The target is a SAV-6107-like HEPN domain-containing protein from Streptomyces, possibly one domain of it: MSGVGTQPDGAALASVTVRAAAAWFLDQRTLPRHGTVRAFEDGFRRTLGELIPRVEQLAAASPADDVPAKVARDALVEARRRLGQVEAAGLPGEVERVRRIAKSVLALCGHYDVLVRPRARAGVSPSGAEGEGAP

The starting binder is a 72-residue minibinder: LSFLRGILLWAQEQGYDSYESLRQFLRRFARDYGVSDDELRIMEEFLARNKDKGFTDEAIRRLVEEEERRAR

The two are predicted to dock like this:
């Protein structure tokens, strides 16, 4: 059946606008209205709901001593902590809470890119030696 | 589309409240933040599809509410 479409990187293509939105939100120097903050928060939360499992899966598939996977797991803990933070009483506090979520969106996008790419340095992982090279 | 509503609401708070001004805003946003041509086309199609409703603060808020209902 030759009709099966090749999806080269649908998640990567979707994440381009996500990165743009997060970067733009973090660049703003004025306080948006509450409804606007909610709109960005909803988008970031949906994105993390998709991105977190993908980064977890990639990290779990990596060797136990893989430094990029360890760093990604730390970022996953932080992202979940931020998603659980209590809403602030006022708009400035809410903007800061959502800014932290946006930072996690950018961080996990970066970790996804690192983990999804094959490592250029071949082949010394089975020995457990200090075989890291410059990437 | 999740972020388009937020971006349009914020653009309107900055004074971009007509179809053409919002379209120009989206094109600049895409250039400055590296949004692909395909994604920009999707954003522009959403904007065009909704231009009959206007882009007042209330109209954009209704679009956000409609999308939230669909997402539930």
């Amino acid at each position: 059946m030759s009709g099966v479409g090749t999806q080269p990187d649908g998640a990567a293509l979707a994440s381009v606008t996500v990165r743009a939105a997060a970067a733009w939100f973090l660049d703003q120097r004025t306080l948006p209205r509450h409804g606007t903050v909610r709109a960005f928060e909803d988008g970031f939360r949906r994105t993390l709901g998709e991105l977190i499992p993908r980064v977890e899966q990639l990290a779990a598939a990596s060797p136990a001593d893989d430094v990029p996977a360890k760093v990604a797991r730390d970022a996953l803990v932080e992202a979940r902590r931020r998603l659980g933070q209590v809403e602030a009483a006022g708009l400035p506090g809410e903007v800061e809470r959502v800014r932290r979520i946006a930072k996690s969106v950018l961080a996990l996008c970066g970790h996804y890119d690192v983990l999804v790419r094959p490592r250029a340095r071949a082949g010394v992982s089975p020995s457990g030696a200090e075989g890291e090279g410059a990437p | 589309l999740s972020f388009l509503r937020g971006i349009l609401l914020w653009a309107q708070e900055q004074g971009y409240d007509s179809y053409e001004s919002l379209r120009q805003f989206l094109r600049r946003f895409a250039r400055d933040y590296g949004v692909s041509d395909d994604e920009l086309r999707i954003m522009e199609e959403f904007l065009a599809r909704n231009k009959d409703k206007g882009f007042t603060d209330e109209a954009i808020r209704r679009l956000v509410e409609e999308e939230e209902r669909r997402a539930r």

The target site is mostly helical. It includes the aromatic residues Trp24, Phe25, Phe40 and Phe44, small ones such as Ala20, Ala21 and Ala39, and a loop carrying Gln28, Thr30, Pro32 and Arg33. The binder meets it mainly through helices 1 and 2. All structures here are modeled, and every statement about binding is a prediction from those models rather than a measurement.

Each variant is compared with the current lead, initially the starting binder.

## Variant 1: positions 3 and 35

Tryptophan in place of Phe3, with phenylalanine in place of Val35, is expected to hurt. The binder's Phe3, on helix 1, fills a hydrophobic pocket formed by the target's Val18, Ala21, Phe40, Gly43 and Phe44, while its loop residue Val35 only grazes the target. The variant cannot be placed reliably. Both replacements add bulk, so crowding is plausible at either position.

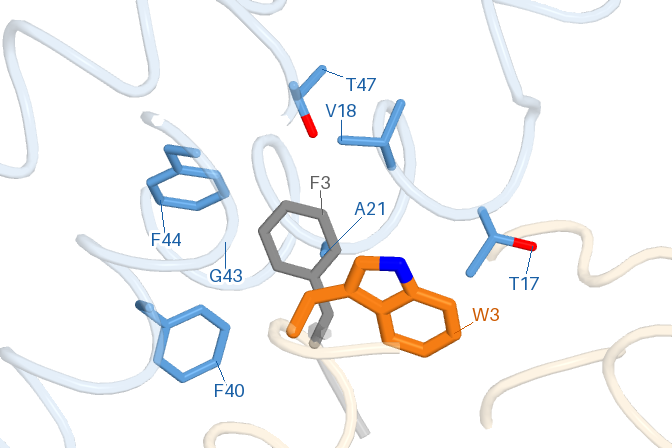
Tryptophan in place of Phe3 near the target's Val18, Phe40 and Phe44, with the old side chain gray, the new one orange and target residues blue. These views use one predicted model apiece and draw its polar contacts as dashes; the text counts only contacts that most of the models share.

## Variant 2: positions 10 and 39

Asparagine in place of Trp10 and glutamine in place of Glu39 are together expected to hurt. On helix 1, Trp10 lies against the target's Trp24, Phe25, Gln28, Pro32, Thr36 and Phe40. On helix 3, Glu39 hydrogen-bonds to the target's Thr17. No dependable binding arrangement emerges. Small, polar asparagine probably cannot cover what tryptophan does, though the lost charge may also matter.

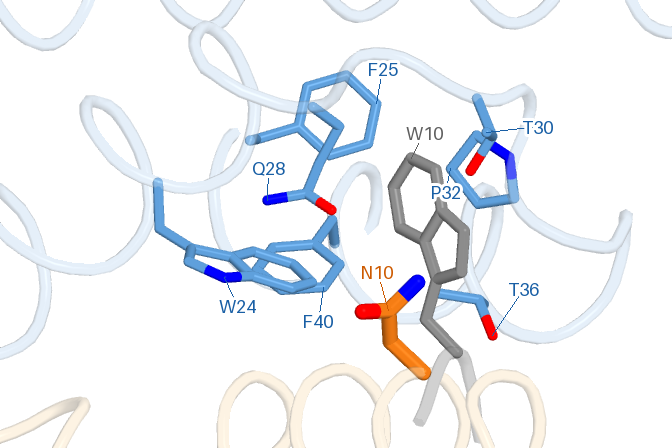
Asparagine in place of Trp10, with the target's Trp24, Phe25, Pro32 and Phe40.

## Variant 3: position 6

Proline in place of Gly6 is expected to help greatly. Glycine makes only glancing contact, whereas the proline ring rests on the target's Ala39 and Phe40. The binder's Ile7, Trp10 and Gln14 gain contacts with the target's Ala21, Thr30 and Gln28 respectively, while its Leu9 leaves Thr36. Proline usually disrupts helices but is tolerated near their beginnings, and here it probably fills a gap while stiffening the backbone. This variant becomes the current lead.

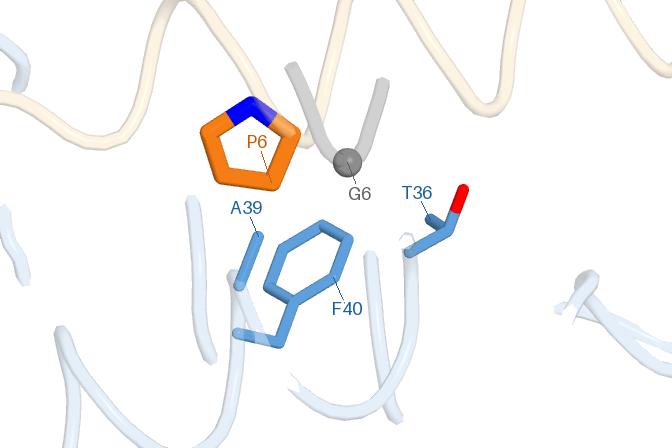
Proline in place of Gly6, beside the target's Thr36, Ala39 and Phe40.

## Variant 4: positions 3 and 49

With tyrosine in place of Phe3 and glutamate in place of Arg49, the change is expected to hurt. The binder's tyrosine hydrogen-bonds to the target's Thr47 and the backbone of Gly43 and Phe44, but loses Phe40. Those bonds may not repay burying a hydroxyl group. Position 49, on helix 3, has no lasting target contact, although its charge reversal could contribute.

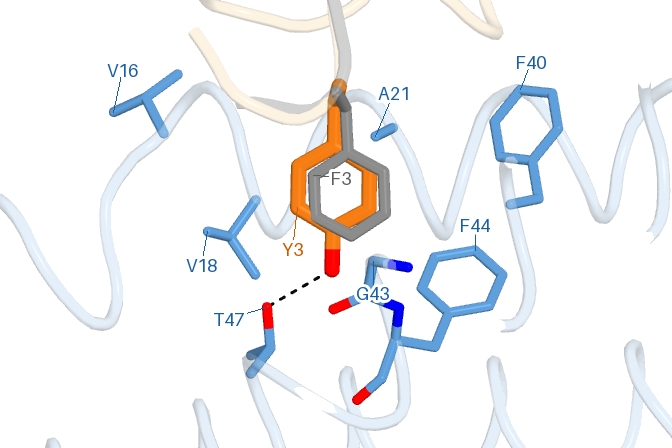
Tyrosine in place of Phe3, with the target's Phe40, Gly43, Phe44 and Thr47.

## Variant 5: positions 1, 29 and 67

Lysine in place of Leu1, valine in place of Phe29 and threonine in place of Glu67 are expected to hurt badly, and the modeled complex becomes uncertain. The binder's terminal Leu1 only brushes the target, and Glu67 on helix 4 has no persistent contact. Phe29 on helix 2 covers the target's Ala20 and Trp24, so shrinking it is the likeliest cause, though that is not isolated.

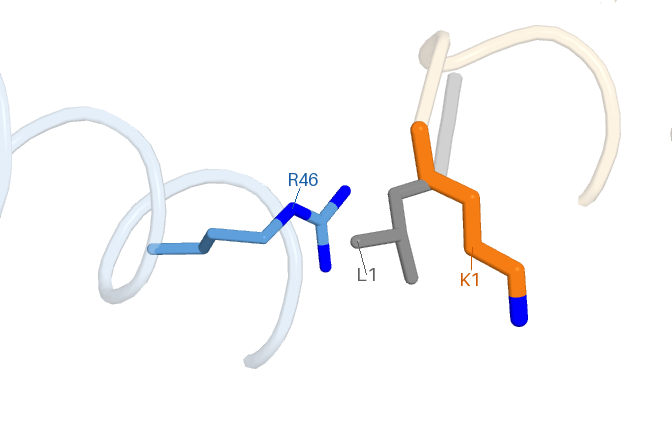
Lysine in place of Leu1, with the target's Arg46.

## Variant 6: positions 7, 10 and 49

This variant has tyrosine in place of Ile7, methionine in place of Trp10 and methionine in place of Arg49, a combination expected to hurt severely. The binder shifts. Its Tyr7 reaches the target's Thr17 but leaves Trp24, and its Met10 retains only Trp24 and Phe40 from tryptophan's broad footprint. Position 49 still has no stable contact. The binder's Phe25 also loses the target's Trp24, suggesting that disruption on helix 1 spreads to helix 2.

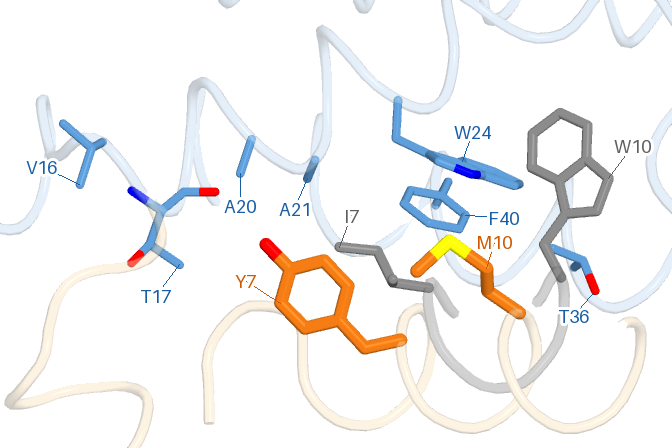
Methionine in place of Trp10 and tyrosine in place of Ile7, with the target's Thr17, Trp24 and Phe40.

## Variant 7: position 33

Alanine in place of Tyr33 is expected to hurt a great deal. From helix 2, the binder's tyrosine lies across the target's Ala20, Ala23, Trp24 and Asp27 and hydrogen-bonds to Asp27. Alanine scarcely reaches the surface, and the binder moves. Tyrosine appears to be an anchor, though ring and hydroxyl are removed together, so their shares are unknown.

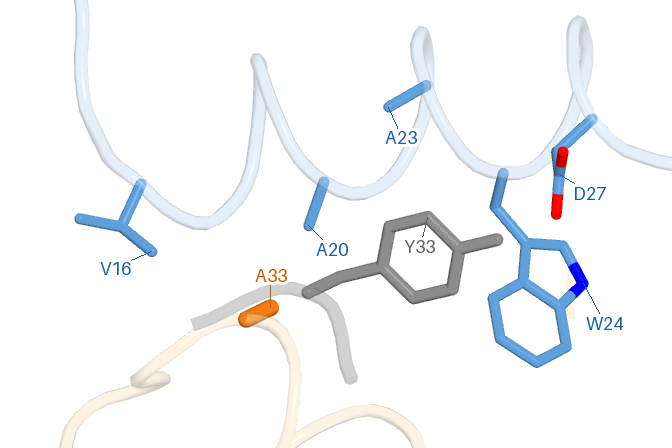
Alanine in place of Tyr33, with the target's Ala20, Ala23, Trp24 and Asp27.

## Variant 8: positions 3, 10 and 58

Methionine in place of Phe3, tyrosine in place of Trp10 and alanine in place of Glu58 are jointly expected to help. The binder's Met3 and Tyr10 pack against the same target residues as their predecessors, with Tyr10 hydrogen-bonding to the backbone of the target's Thr30. Position 58, on helix 4, has no regular contact either way. These similar contacts do not reveal the source of the gain. All three replacements enter the current lead.

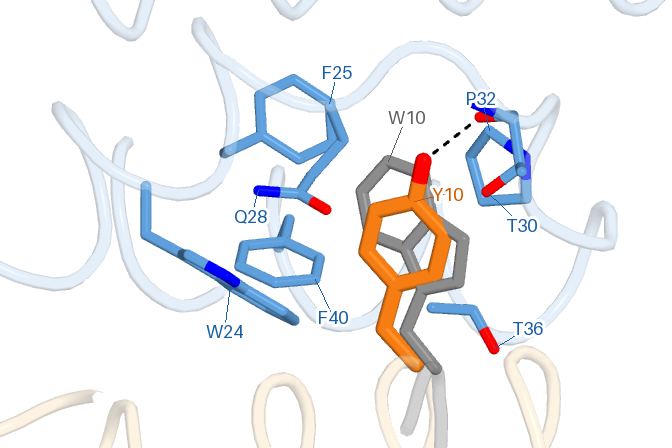
Tyrosine in place of Trp10, with the target's Trp24, Phe25, Thr30 and Phe40.

## Variant 9: positions 10, 14 and 29

Combining histidine in place of Tyr10, arginine in place of Gln14 and methionine in place of Phe29 is expected to hurt sharply. The model offers no trustworthy placement. Two binder rings that meet the target's Trp24 change at once, as does the helix 1 glutamine that hydrogen-bonds to the target's Gln28 and Thr30. Any of them could be responsible.

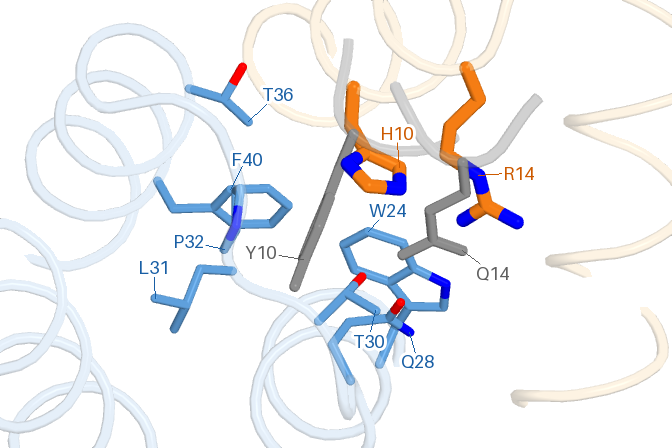
Histidine in place of Tyr10 and arginine in place of Gln14, with the target's Trp24, Gln28 and Thr30.

## Variant 10: position 13

On its own, leucine in place of Glu13 is expected to hurt greatly. This helix 1 glutamate lies against the target's Arg33 and hydrogen-bonds to its backbone and to Thr36. Leucine's side chain can form neither bond, and the binder's position becomes uncertain. This edge of the site seems to need a polar partner.

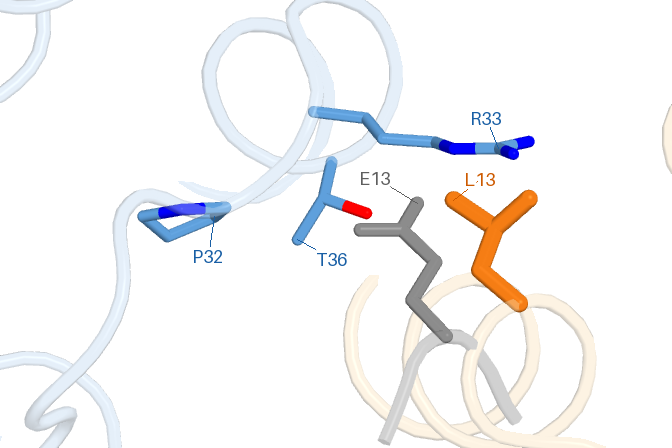
Leucine in place of Glu13, with the target's Pro32, Arg33 and Thr36.

## Variant 11: positions 5 and 7

Leucine in place of Arg5, paired with leucine in place of Ile7, is expected to help. The binder's Leu5 settles against the target's Ala39, which arginine only skims, and its Leu7 keeps Ala21 and Trp24 while losing Phe40. New hydrogen bonds join the binder's Tyr10 and Arg61 to the target's Thr30 and Gly35 backbone, respectively. Added nonpolar contact and leucine's preference for helices may both contribute. The current lead takes both replacements.

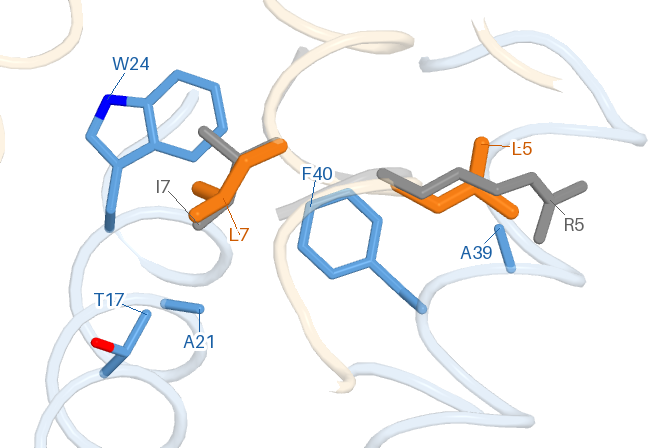
Leucine in place of both Ile7 and Arg5, with the target's Ala21, Trp24 and Ala39.

## Variant 12: position 3

Putting phenylalanine back in place of Met3 is expected to hurt. Both touch the same pocket residues, but the binder's Leu7 now loses the target's Ala21. Flexible methionine may fit without displacing its neighbor. This single replacement suggests that Met3 contributes to the gain in variant 8.

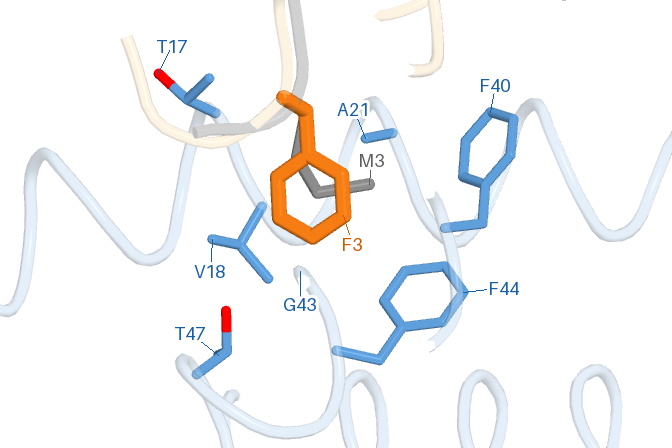
Phenylalanine in place of Met3, with the target's Val18, Ala21, Phe40 and Phe44.

## Variant 13: positions 2 and 5

Alanine in place of both Ser2 and Leu5 is expected to hurt. The binder loses Ser2's faint contacts from the loop before helix 1, Leu5's packing on the target's Ala39, and one hydrogen bond from its Tyr10 to the target's Thr30. This fits a useful role for Leu5, but serine often caps the start of a helix and may matter too.

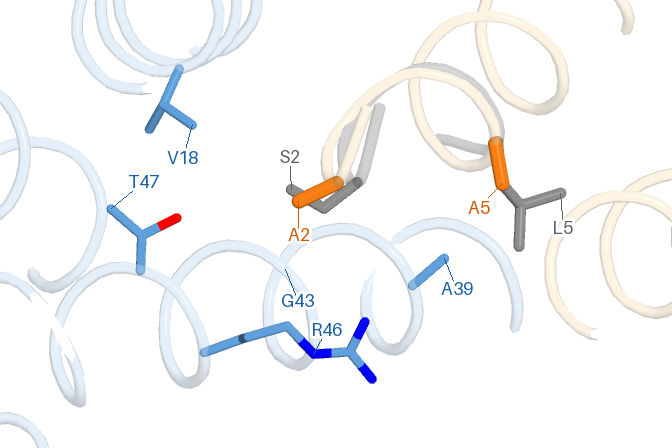
Alanine in place of Ser2 and Leu5, with the target's Ala39, Gly43 and Arg46.

## Variant 14: position 3

Glutamine in place of Met3 is expected to hurt substantially. Although similar in length, it loses the target's Phe40, and the binder's Tyr10 loses the target's Phe25. Burying a polar amide in this hydrophobic pocket is probably costly.

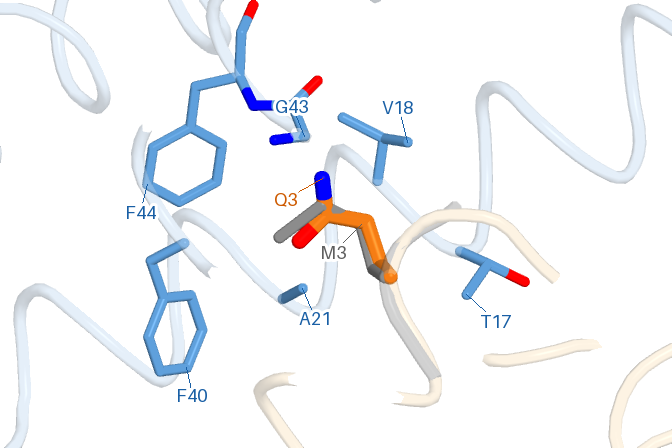
Glutamine in place of Met3, with the target's Val18, Phe40 and Phe44.

## Variant 15: position 10

Tryptophan in place of Tyr10 is expected to make little difference, and the current lead stays. It covers the same target residues without the hydrogen bonds to Thr30. The binder's Gln14 also loses its bond to the target's Gln28, while its Glu13 gains Pro32. Broad aromatic coverage appears to matter more than those bonds.

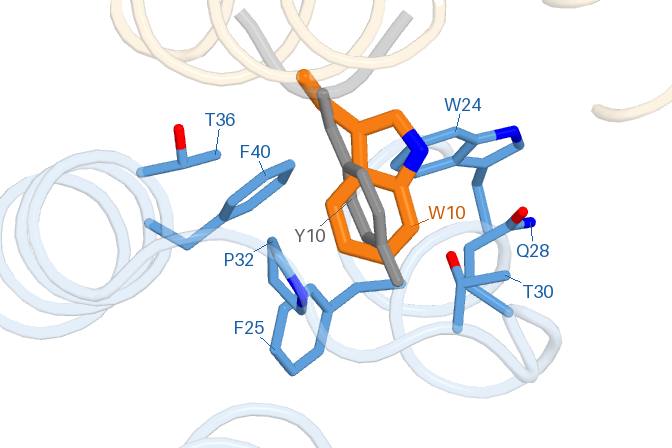
Tryptophan in place of Tyr10, with the target's Trp24, Phe25, Thr30 and Phe40.

## Variant 16: position 10

Histidine in place of Tyr10, now alone, is expected to hurt severely. The smaller, more polar ring loses the target's Phe25 and the bonds to Thr30. Since tryptophan manages without those bonds, poorer hydrophobic filling is the likelier explanation. Histidine could therefore account for much of the loss in variant 9.

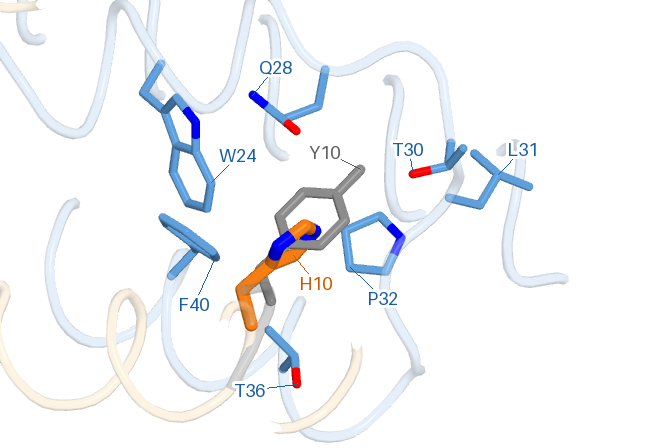
Histidine in place of Tyr10, with the target's Trp24, Thr30, Pro32 and Phe40.

## Variant 17: positions 7 and 13

Tryptophan in place of Leu7 and asparagine in place of Glu13 are expected to hurt badly, and no convincing complex results. Tryptophan may crowd the target's Ala21 and Trp24, while the shorter, uncharged asparagine may miss the target's Arg33 and Thr36. The two effects cannot be separated.

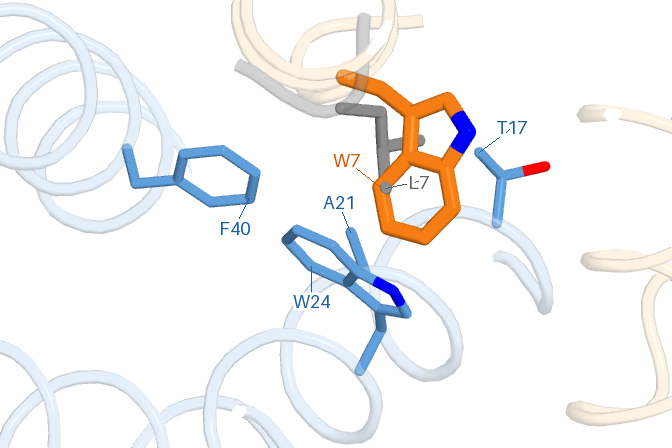
Tryptophan in place of Leu7, with the target's Ala21, Trp24 and Phe40.

## What the target wants

The best design overall is variant 11, predicted to bind far better than the starting binder. It carries the replacements Met3, Leu5, Pro6, Leu7, Tyr10 and Ala58: LSMLLPLLLYAQEQGYDSYESLRQFLRRFARDYGVSDDELRIMEEFLARNKDKGFTDAAIRRLVEEEERRAR

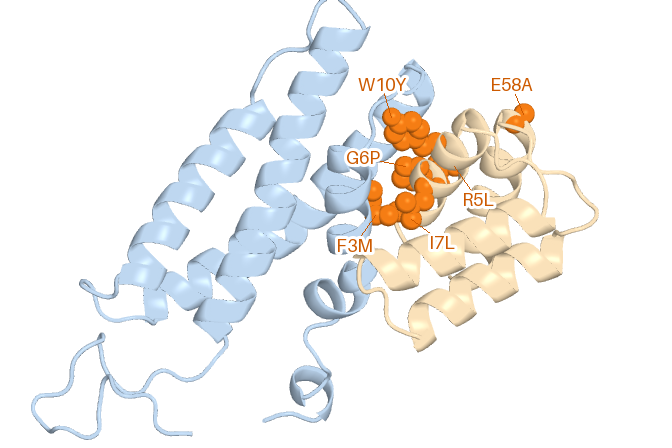
The whole final complex, with the target pale blue, the binder pale orange and side chains that differ from the start as orange spheres.

The predictions favor a closely fitted hydrophobic face on helix 1. Binder position 3 prefers flexible, nonpolar methionine in the pocket by the target's Phe40 and Phe44. Position 6 favors proline over glycine, and position 10 needs a large aromatic ring, either tyrosine or tryptophan. Leucines at positions 5 and 7 are favored as a pair.

Around this face, the models support keeping the binder's Glu13 against the target's Arg33 and Thr36, and its Tyr33 against the target's Trp24 and Asp27. The binder's Phe29 also looks worth keeping, although it is never changed alone.

The predictions argue against glutamine at binder position 3, histidine at 10, leucine at 13 and alanine at 33. Less certainly, because they appear only alongside other replacements, tyrosine or tryptophan at 3 or 7 and nonaromatic side chains at 10 are also best avoided.